The target, a DUF6088 family protein from Pseudomonadota, had this sequence: MKNISESCFYFIAGHGKGWAFSPSDLAGRFSRQQADNLLSDLTWQGKIRRVARGMYDYPRYSELLQMTLAPDIAEVAAAYARKFGWRIEVSGESALNLLGVSTQV

The starting design, a 91-residue minibinder, had this one: NKILRKIERLLKILEERIKKLYKRNPKKAEEYSKIKENHKKAVKKVAKQGDTEETKKELIKILKILIQTLLNFVFEENPGDLEKKIKKVLQ

Predicted starting complex, target first:
Amino acid sequence: MKNISESCFYFIAGHGKGWAFSPSDLAGRFSRQQADNLLSDLTWQGKIRRVARGMYDYPRYSELLQMTLAPDIAEVAAAYARKFGWRIEVSGESALNLLGVSTQV
Amino acid sequence: NKILRKIERLLKILEERIKKLYKRNPKKAEEYSKIKENHKKAVKKVAKQGDTEETKKELIKILKILIQTLLNFVFEENPGDLEKKIKKVLQ
Repeated sequence: MKNISESCFYFIAGHGKGWAFSPSDLAGRFSRQQADNLLSDLTWQGKIRRVARGMYDYPRYSELLQMTLAPDIAEVAAAYARKFGWRIEVSGESALNLLGVSTQV
Repeated sequence: NKILRKIERLLKILEERIKKLYKRNPKKAEEYSKIKENHKKAVKKVAKQGDTEETKKELIKILKILIQTLLNFVFEENPGDLEKKIKKVLQ
């Protein structure tokens, strides 16, 4: 379990900071129950962040802003698409559409 | 400076949204107010470095992060099911 937890974290970290994921992204390496336990443990250790029910990220720190950044919405969307088998085209246009509804000018 | 004007415009939008949020969720509004202030500090520090290619790259980074902050604000404004909100956007 402890060596497995370190292995799990290295797998997550290998995807890079800002990556969002769910227990389903650990399938093939761990059972669902193992994945749930491992992600809960890593969250408790502060190595990853829980961003919603069953959704996590590897948070990015910004030296420019001197803070840990909020989740990357495109990464979260990609994670949900993988979890549920959605076809997805995540783009800056989608992000701007959300801002456009809020900032119509 | 085009990038700087865009950042200032988005910061004004964020400020107005934070003001509205204070009535409904003052704790969350305070969190975003701190985030907004960090953006303002970063822009001010970077702008002092002069008009260089490095300064332009840093301003673009700040702009990208600010866009993400506003997107997160929009999703948290409707604190319902994140899964449903994402699905609606991806249609």

The site on the target included a loop running through L64, L65, M67, A70 and P71, a helical stretch bearing I73, A77, Y80 and F84, and a strand carrying V51 and A52. W86, I88, L96, N97 and L99 also contributed. Every structure and binding outcome here was computed, and nothing was measured. Each variant was built on the best design so far, the incumbent, and compared with it.

## Variant 1

The binder replacements N72->Y/F75->V/E83->H gave a predicted gain in affinity. On helix 3, N72 had hydrogen-bonded to the target's P71 backbone. Tyrosine gave up that bond and lay against A70, P71 and I73, a nonpolar patch plausibly suited to a ring. The smaller V75 still reached target I73, and H83 on helix 4 kept target Y80 and F84. Binder I62 and I86 also picked up target L64 and I73, respectively. No single replacement could take the credit, and all three entered the incumbent.

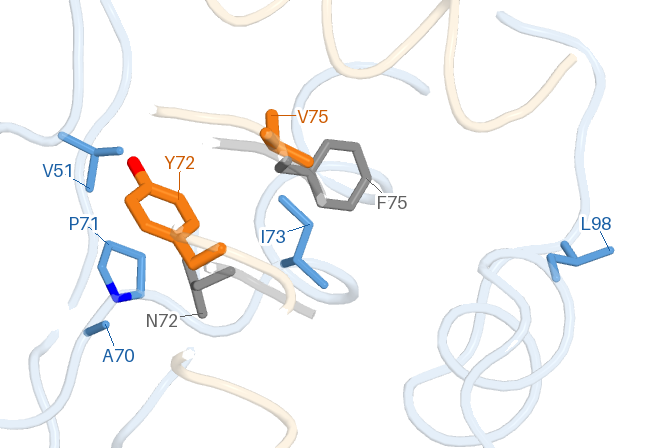
N72->Y/F75->V near target V51, A70, P71 and I73, with old side chains gray, new ones orange and target residues blue. Dashes in these pictures mark polar contacts in a single prediction; the text goes by what most predictions agree on, which may be fewer bonds.

## Variant 2

In the Y72->T variant, the predicted bond with the target was far weaker. The binder's tyrosine had covered target A70, P71 and I73, and with threonine no reliable complex emerged. A short, branched side chain probably could not span that patch.

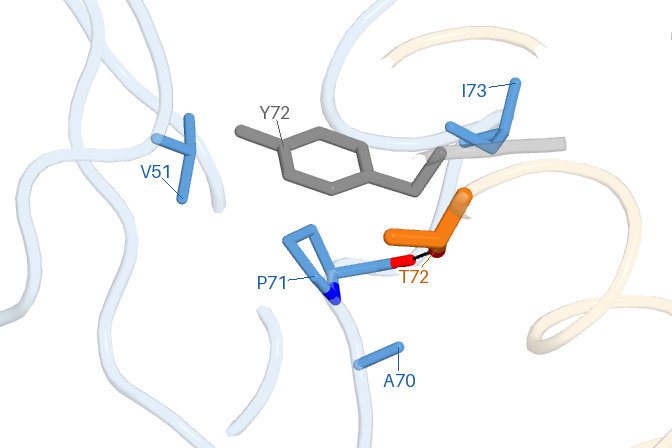
Y72->T beside target V51, A70, P71 and I73.

## Variant 3

The I35->T/H83->Y variant showed much poorer predicted binding. On binder helix 2, T35 still met target M67, though with less hydrocarbon than isoleucine had offered. Position 83 kept target Y80 but traded F84 for W86. Either change might have been costly.

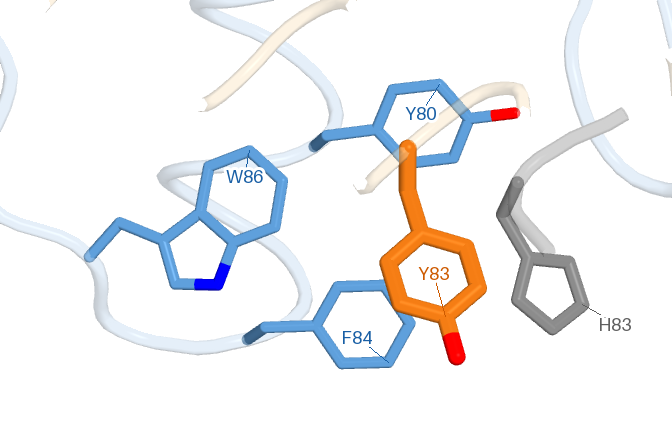
H83->Y with target Y80, F84 and W86.

## Variant 4

With E58->A/Y72->L/K87->Y in the binder, the modelled complex was far less stable. E58 on helix 3 had rested against target L64, Y72 against A70, P71 and I73, and K87 on helix 4 against W86. The variant could not be placed with confidence. Losing the ring at 72 was a suspect, but the other replacements could have contributed.

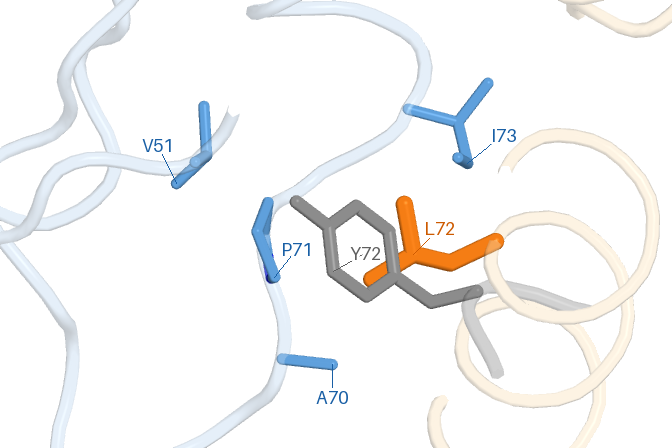
Y72->L near target V51, A70, P71 and I73.

## Variant 5

When L82->Y was introduced into helix 4, predicted binding weakened. Tyrosine met target A52 and Y80, just as leucine had, and binder V74 even gained target L99. The contacts did not explain the loss, though a larger, more polar side chain may have fitted less comfortably.

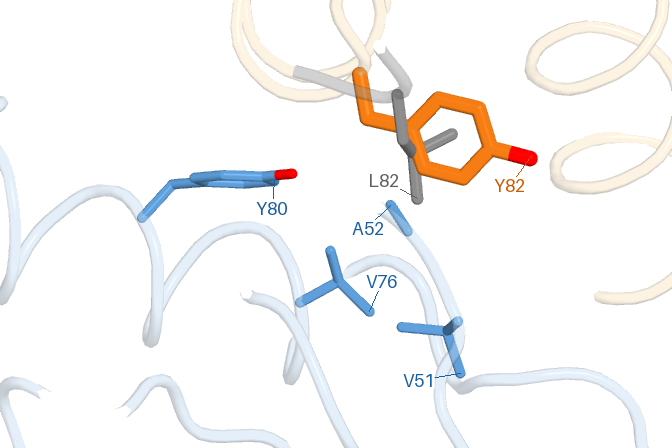
L82->Y among target V51, A52, V76 and Y80.

## Variant 6

V75->Y brought a large loss of predicted affinity. The binder's valine had sat against target I73, whereas tyrosine left the binding arrangement uncertain. The starting design had held phenylalanine here, so a ring could fit in some settings. Perhaps the hydroxyl was unwelcome, or space was short alongside Y72.

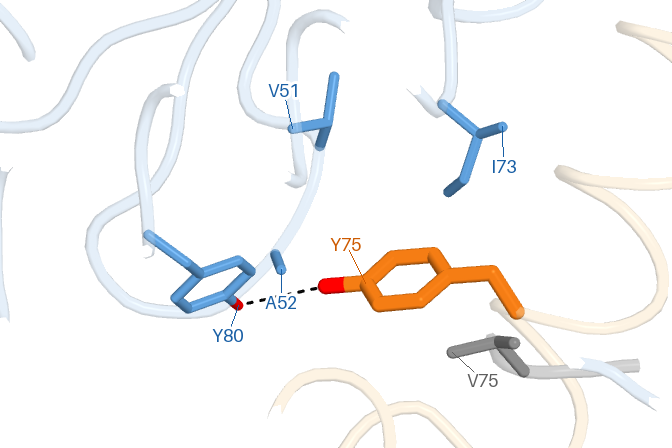
V75->Y near target V51, A52, I73 and Y80.

## Variant 7

In the K36->L/L71->Q/H83->Y variant, the computed bond was about as strong as the incumbent's, and the incumbent stayed. Position 36 on helix 2 had no consistent target partner before or after. Glutamine at 71, on helix 3, preserved leucine's contact with target I73, and Y83 added W86 while keeping Y80 and F84. Binder H39 and Q68 gained target M67 and D72, respectively. Tyrosine at 83 was thus tolerable in this company, which cast some suspicion on I35->T in variant 3.

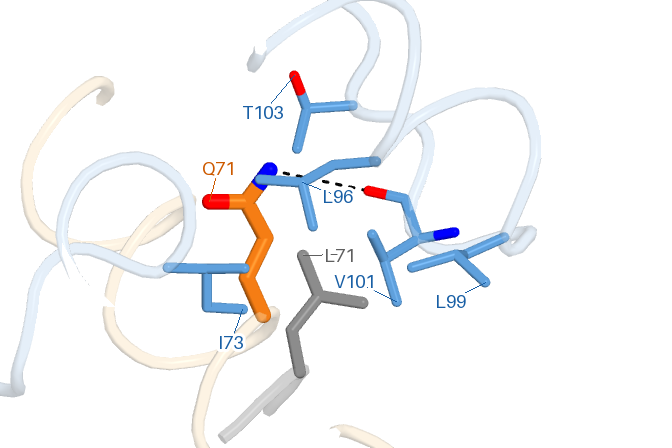
L71->Q with target I73, L96, L99, V101 and T103.

## Variant 8

The Y72->R variant showed far poorer predicted binding. Arginine reached target A70 and I73 but missed P71. Binder I86 also lost target I73, although H83 gained W86. Aromatic rings stack well against proline, and a flexible, charged chain was apparently a poor substitute.

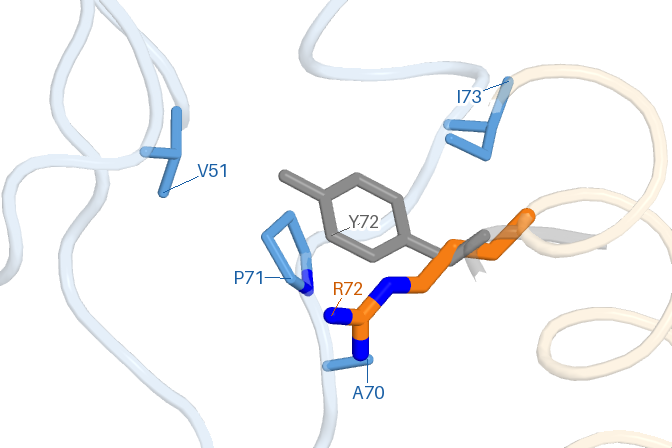
Y72->R beside target V51, A70, P71 and I73.

## Variant 9

Once the binder acquired D81->H/K87->R, the complex was predicted to be less stable. Loop position 81 made no lasting target contact with either side chain, and R87 leaned on target W86 as lysine had. The contacts left this result unexplained. Aspartate just ahead of a helix can stabilize its first turn, so the cost may have been internal.

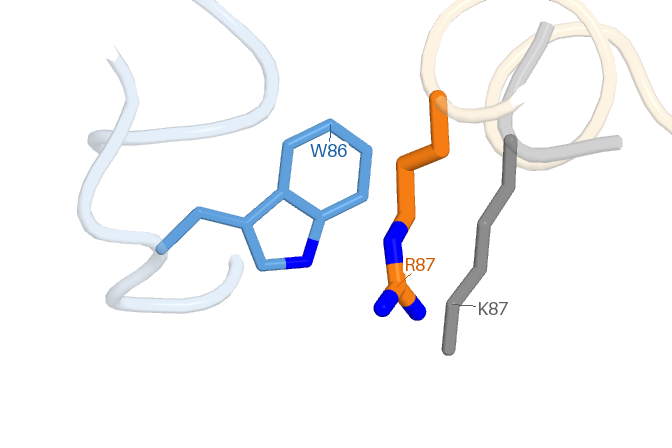
K87->R next to target W86.

## Variant 10

Introducing K64->N into binder helix 3 weakened predicted binding. Neither residue engaged the target steadily, so the interface offered no direct explanation. Asparagine favors helices less than lysine does and lacks its charge, and either difference could have mattered.

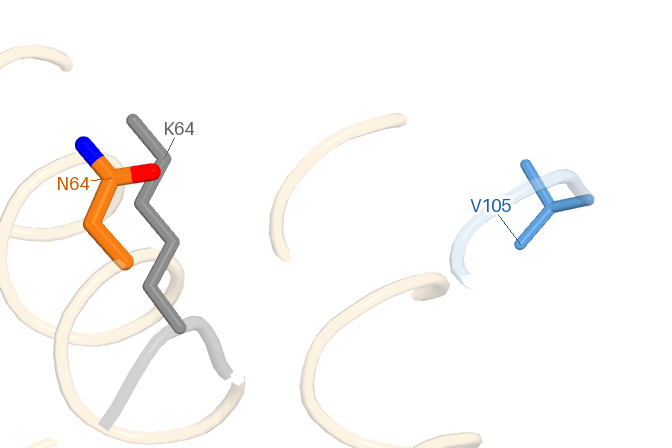
K64->N shown with target V105.

## Variant 11

L71->R produced a predicted gain in affinity. Arginine kept leucine's contact with target I73 and extended to L96. Binder Q68 gained a hydrogen bond to the target's A70 backbone and a contact with D72, while binder Y72 lost A70. Arginine's long stem could plausibly lie along nonpolar residues while leaving its charged tip exposed. This variant became the incumbent.

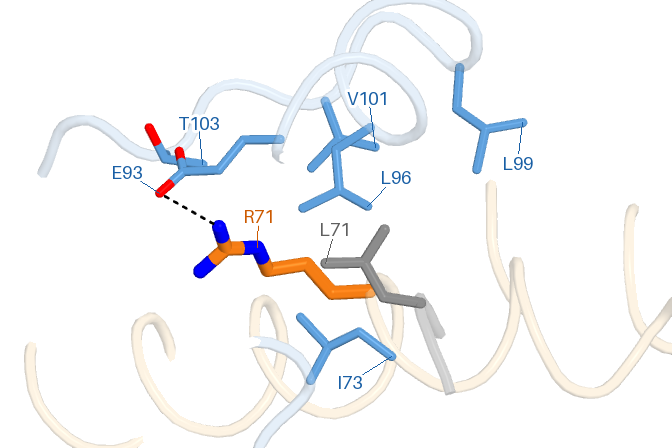
L71->R among target I73, E93, L96, L99, V101 and T103.

## Variant 12

In the I62->E/H83->N variant, the predicted bond was much weaker, and no dependable binding mode was found. I62 on helix 3 had touched target L64, and H83 had touched Y80 and F84. Placing a charge beside leucine and removing a ring from aromatic neighbors were both plausible costs, but they could not be separated.

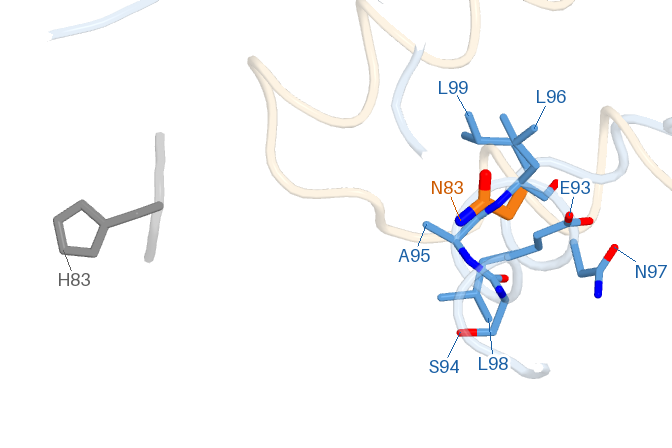
H83->N, with the variant overlaid on the earlier design's pose, shown with target residues E93 through L99.

## Variant 13

The L90->T variant showed essentially unchanged predicted binding and was not adopted. Near the end of helix 4, leucine had nestled against target A77, W86 and I88. Threonine only grazed A77, I88 and E89, and binder Q68 lost target D72. Close packing at position 90 seemed to matter little.

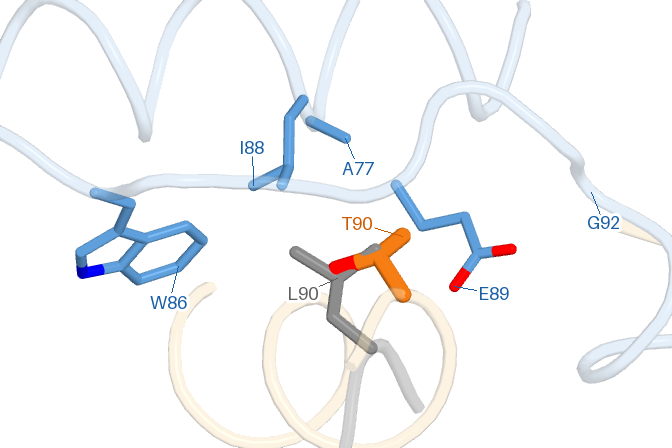
L90->T near target A77, W86, I88, E89 and G92.

## Variant 14

With R17->A/R71->N, the modelled complex was much less stable. R17 on helix 1 had reached target L99, which alanine no longer held. N71 lost target L96 and merely brushed I73. A new hydrogen bond from binder Y72 to the target's V51 backbone did not compensate. Both replacements shortened a long side chain and removed a positive charge, so the blame could not be assigned.

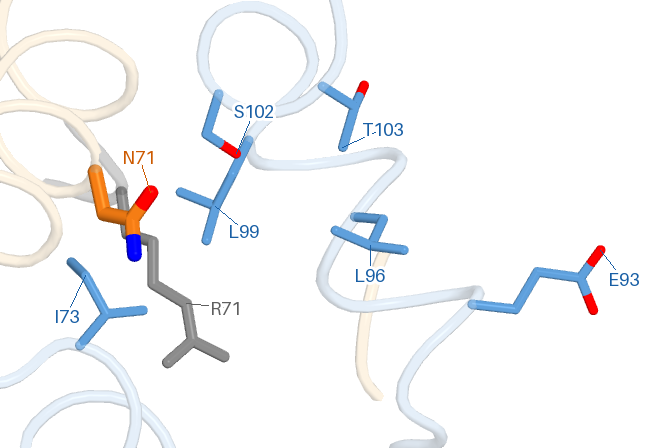
R71->N with target I73, E93, L96, L99, S102 and T103.

## Variant 15

When K6->I/I13->T was introduced into helix 1, predicted binding was left about the same, and the incumbent remained. K6 had skimmed target S102, Q104 and V105, whereas isoleucine settled against V105. Position 13 went from faint contact with target L99 and V101 to faint contact with V101 alone. These effects may have been small, or may have cancelled.

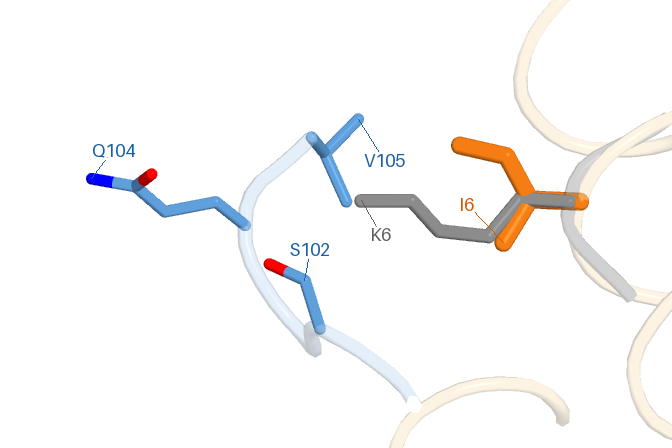
K6->I beside target S102, Q104 and V105.

## Variant 16

L90->M gave predicted affinity on a par with the incumbent's and was not kept. Methionine retained target A77 but exchanged W86 and I88 for V90 and S91. As with threonine, the partners shifted with little consequence, suggesting a permissive position.

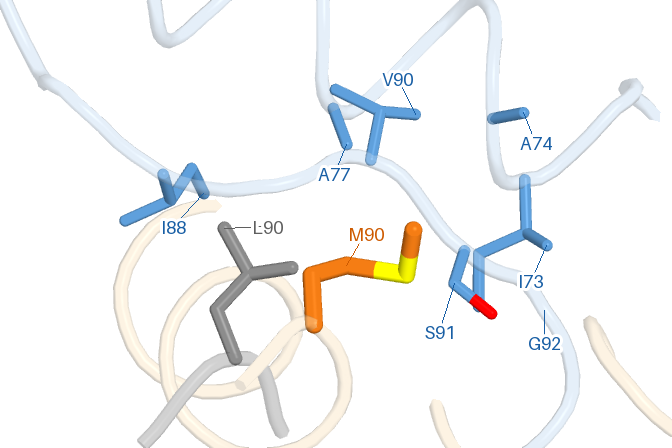
L90->M among target A77, I88, V90 and S91.

## Variant 17

In the Y72->F/V74->I variant, the predicted bond with the target was stronger. Phenylalanine kept target P71 and I73 and added V51, while I74, also on helix 3, stayed against L99. Binder R71 gained contacts with target N97 and L99, including a hydrogen bond to the N97 backbone. Dropping a hydroxyl and adding a carbon may both have suited this nonpolar surface, though neither was tested alone. Both were carried forward.

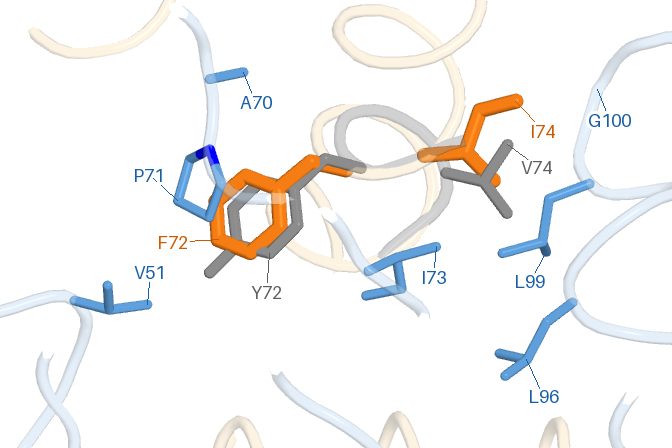
Y72->F/V74->I with target V51, A70, P71, I73, L96 and L99.

## What the target favored

Variant 17 was the best design overall. It differed from the start by L71->R/N72->F/V74->I/F75->V/E83->H, and its predicted binding was far better, with a confidently modelled interface.

Its sequence was: NKILRKIERLLKILEERIKKLYKRNPKKAEEYSKIKENHKKAVKKVAKQGDTEETKKELIKILKILIQTLRFFIVEENPGDLHKKIKKVLQ

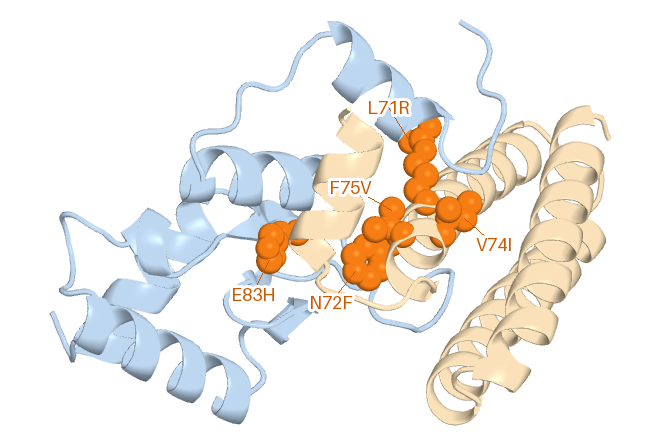
The whole final complex, with the target pale blue, the binder pale orange and side chains that differ from the start as orange spheres.

The predictions placed the heart of the interface on binder helices 3 and 4, around target I73. They favored an aromatic ring at binder position 72, against target P71 and I73, and arginine at 71, reaching toward target L96, N97 and L99. The best model had aliphatic side chains at 74 and 75, facing target L99 and I73, and binder Q68 hydrogen-bonded to the target's A70 backbone.

On helix 4, the predictions favored leucine over tyrosine at 82, beside target A52 and Y80. Binder H83 lay against target Y80 and F84, though its own contribution was never isolated. Binder I86, facing the target's I73 to Y80 stretch, and I65, facing target L65 and L69, supplied hydrophobic contacts but went untested. Position 90 tolerated threonine and methionine.

The predictions argued against threonine or arginine at binder 72, tyrosine at 75, and asparagine at 64, even though that last position lacked a steady target contact. More tentatively, because the evidence came from combined replacements, they favored keeping binder I35 and I62 nonpolar against the target's M67 and L64, and avoiding short side chains at 17 and 71.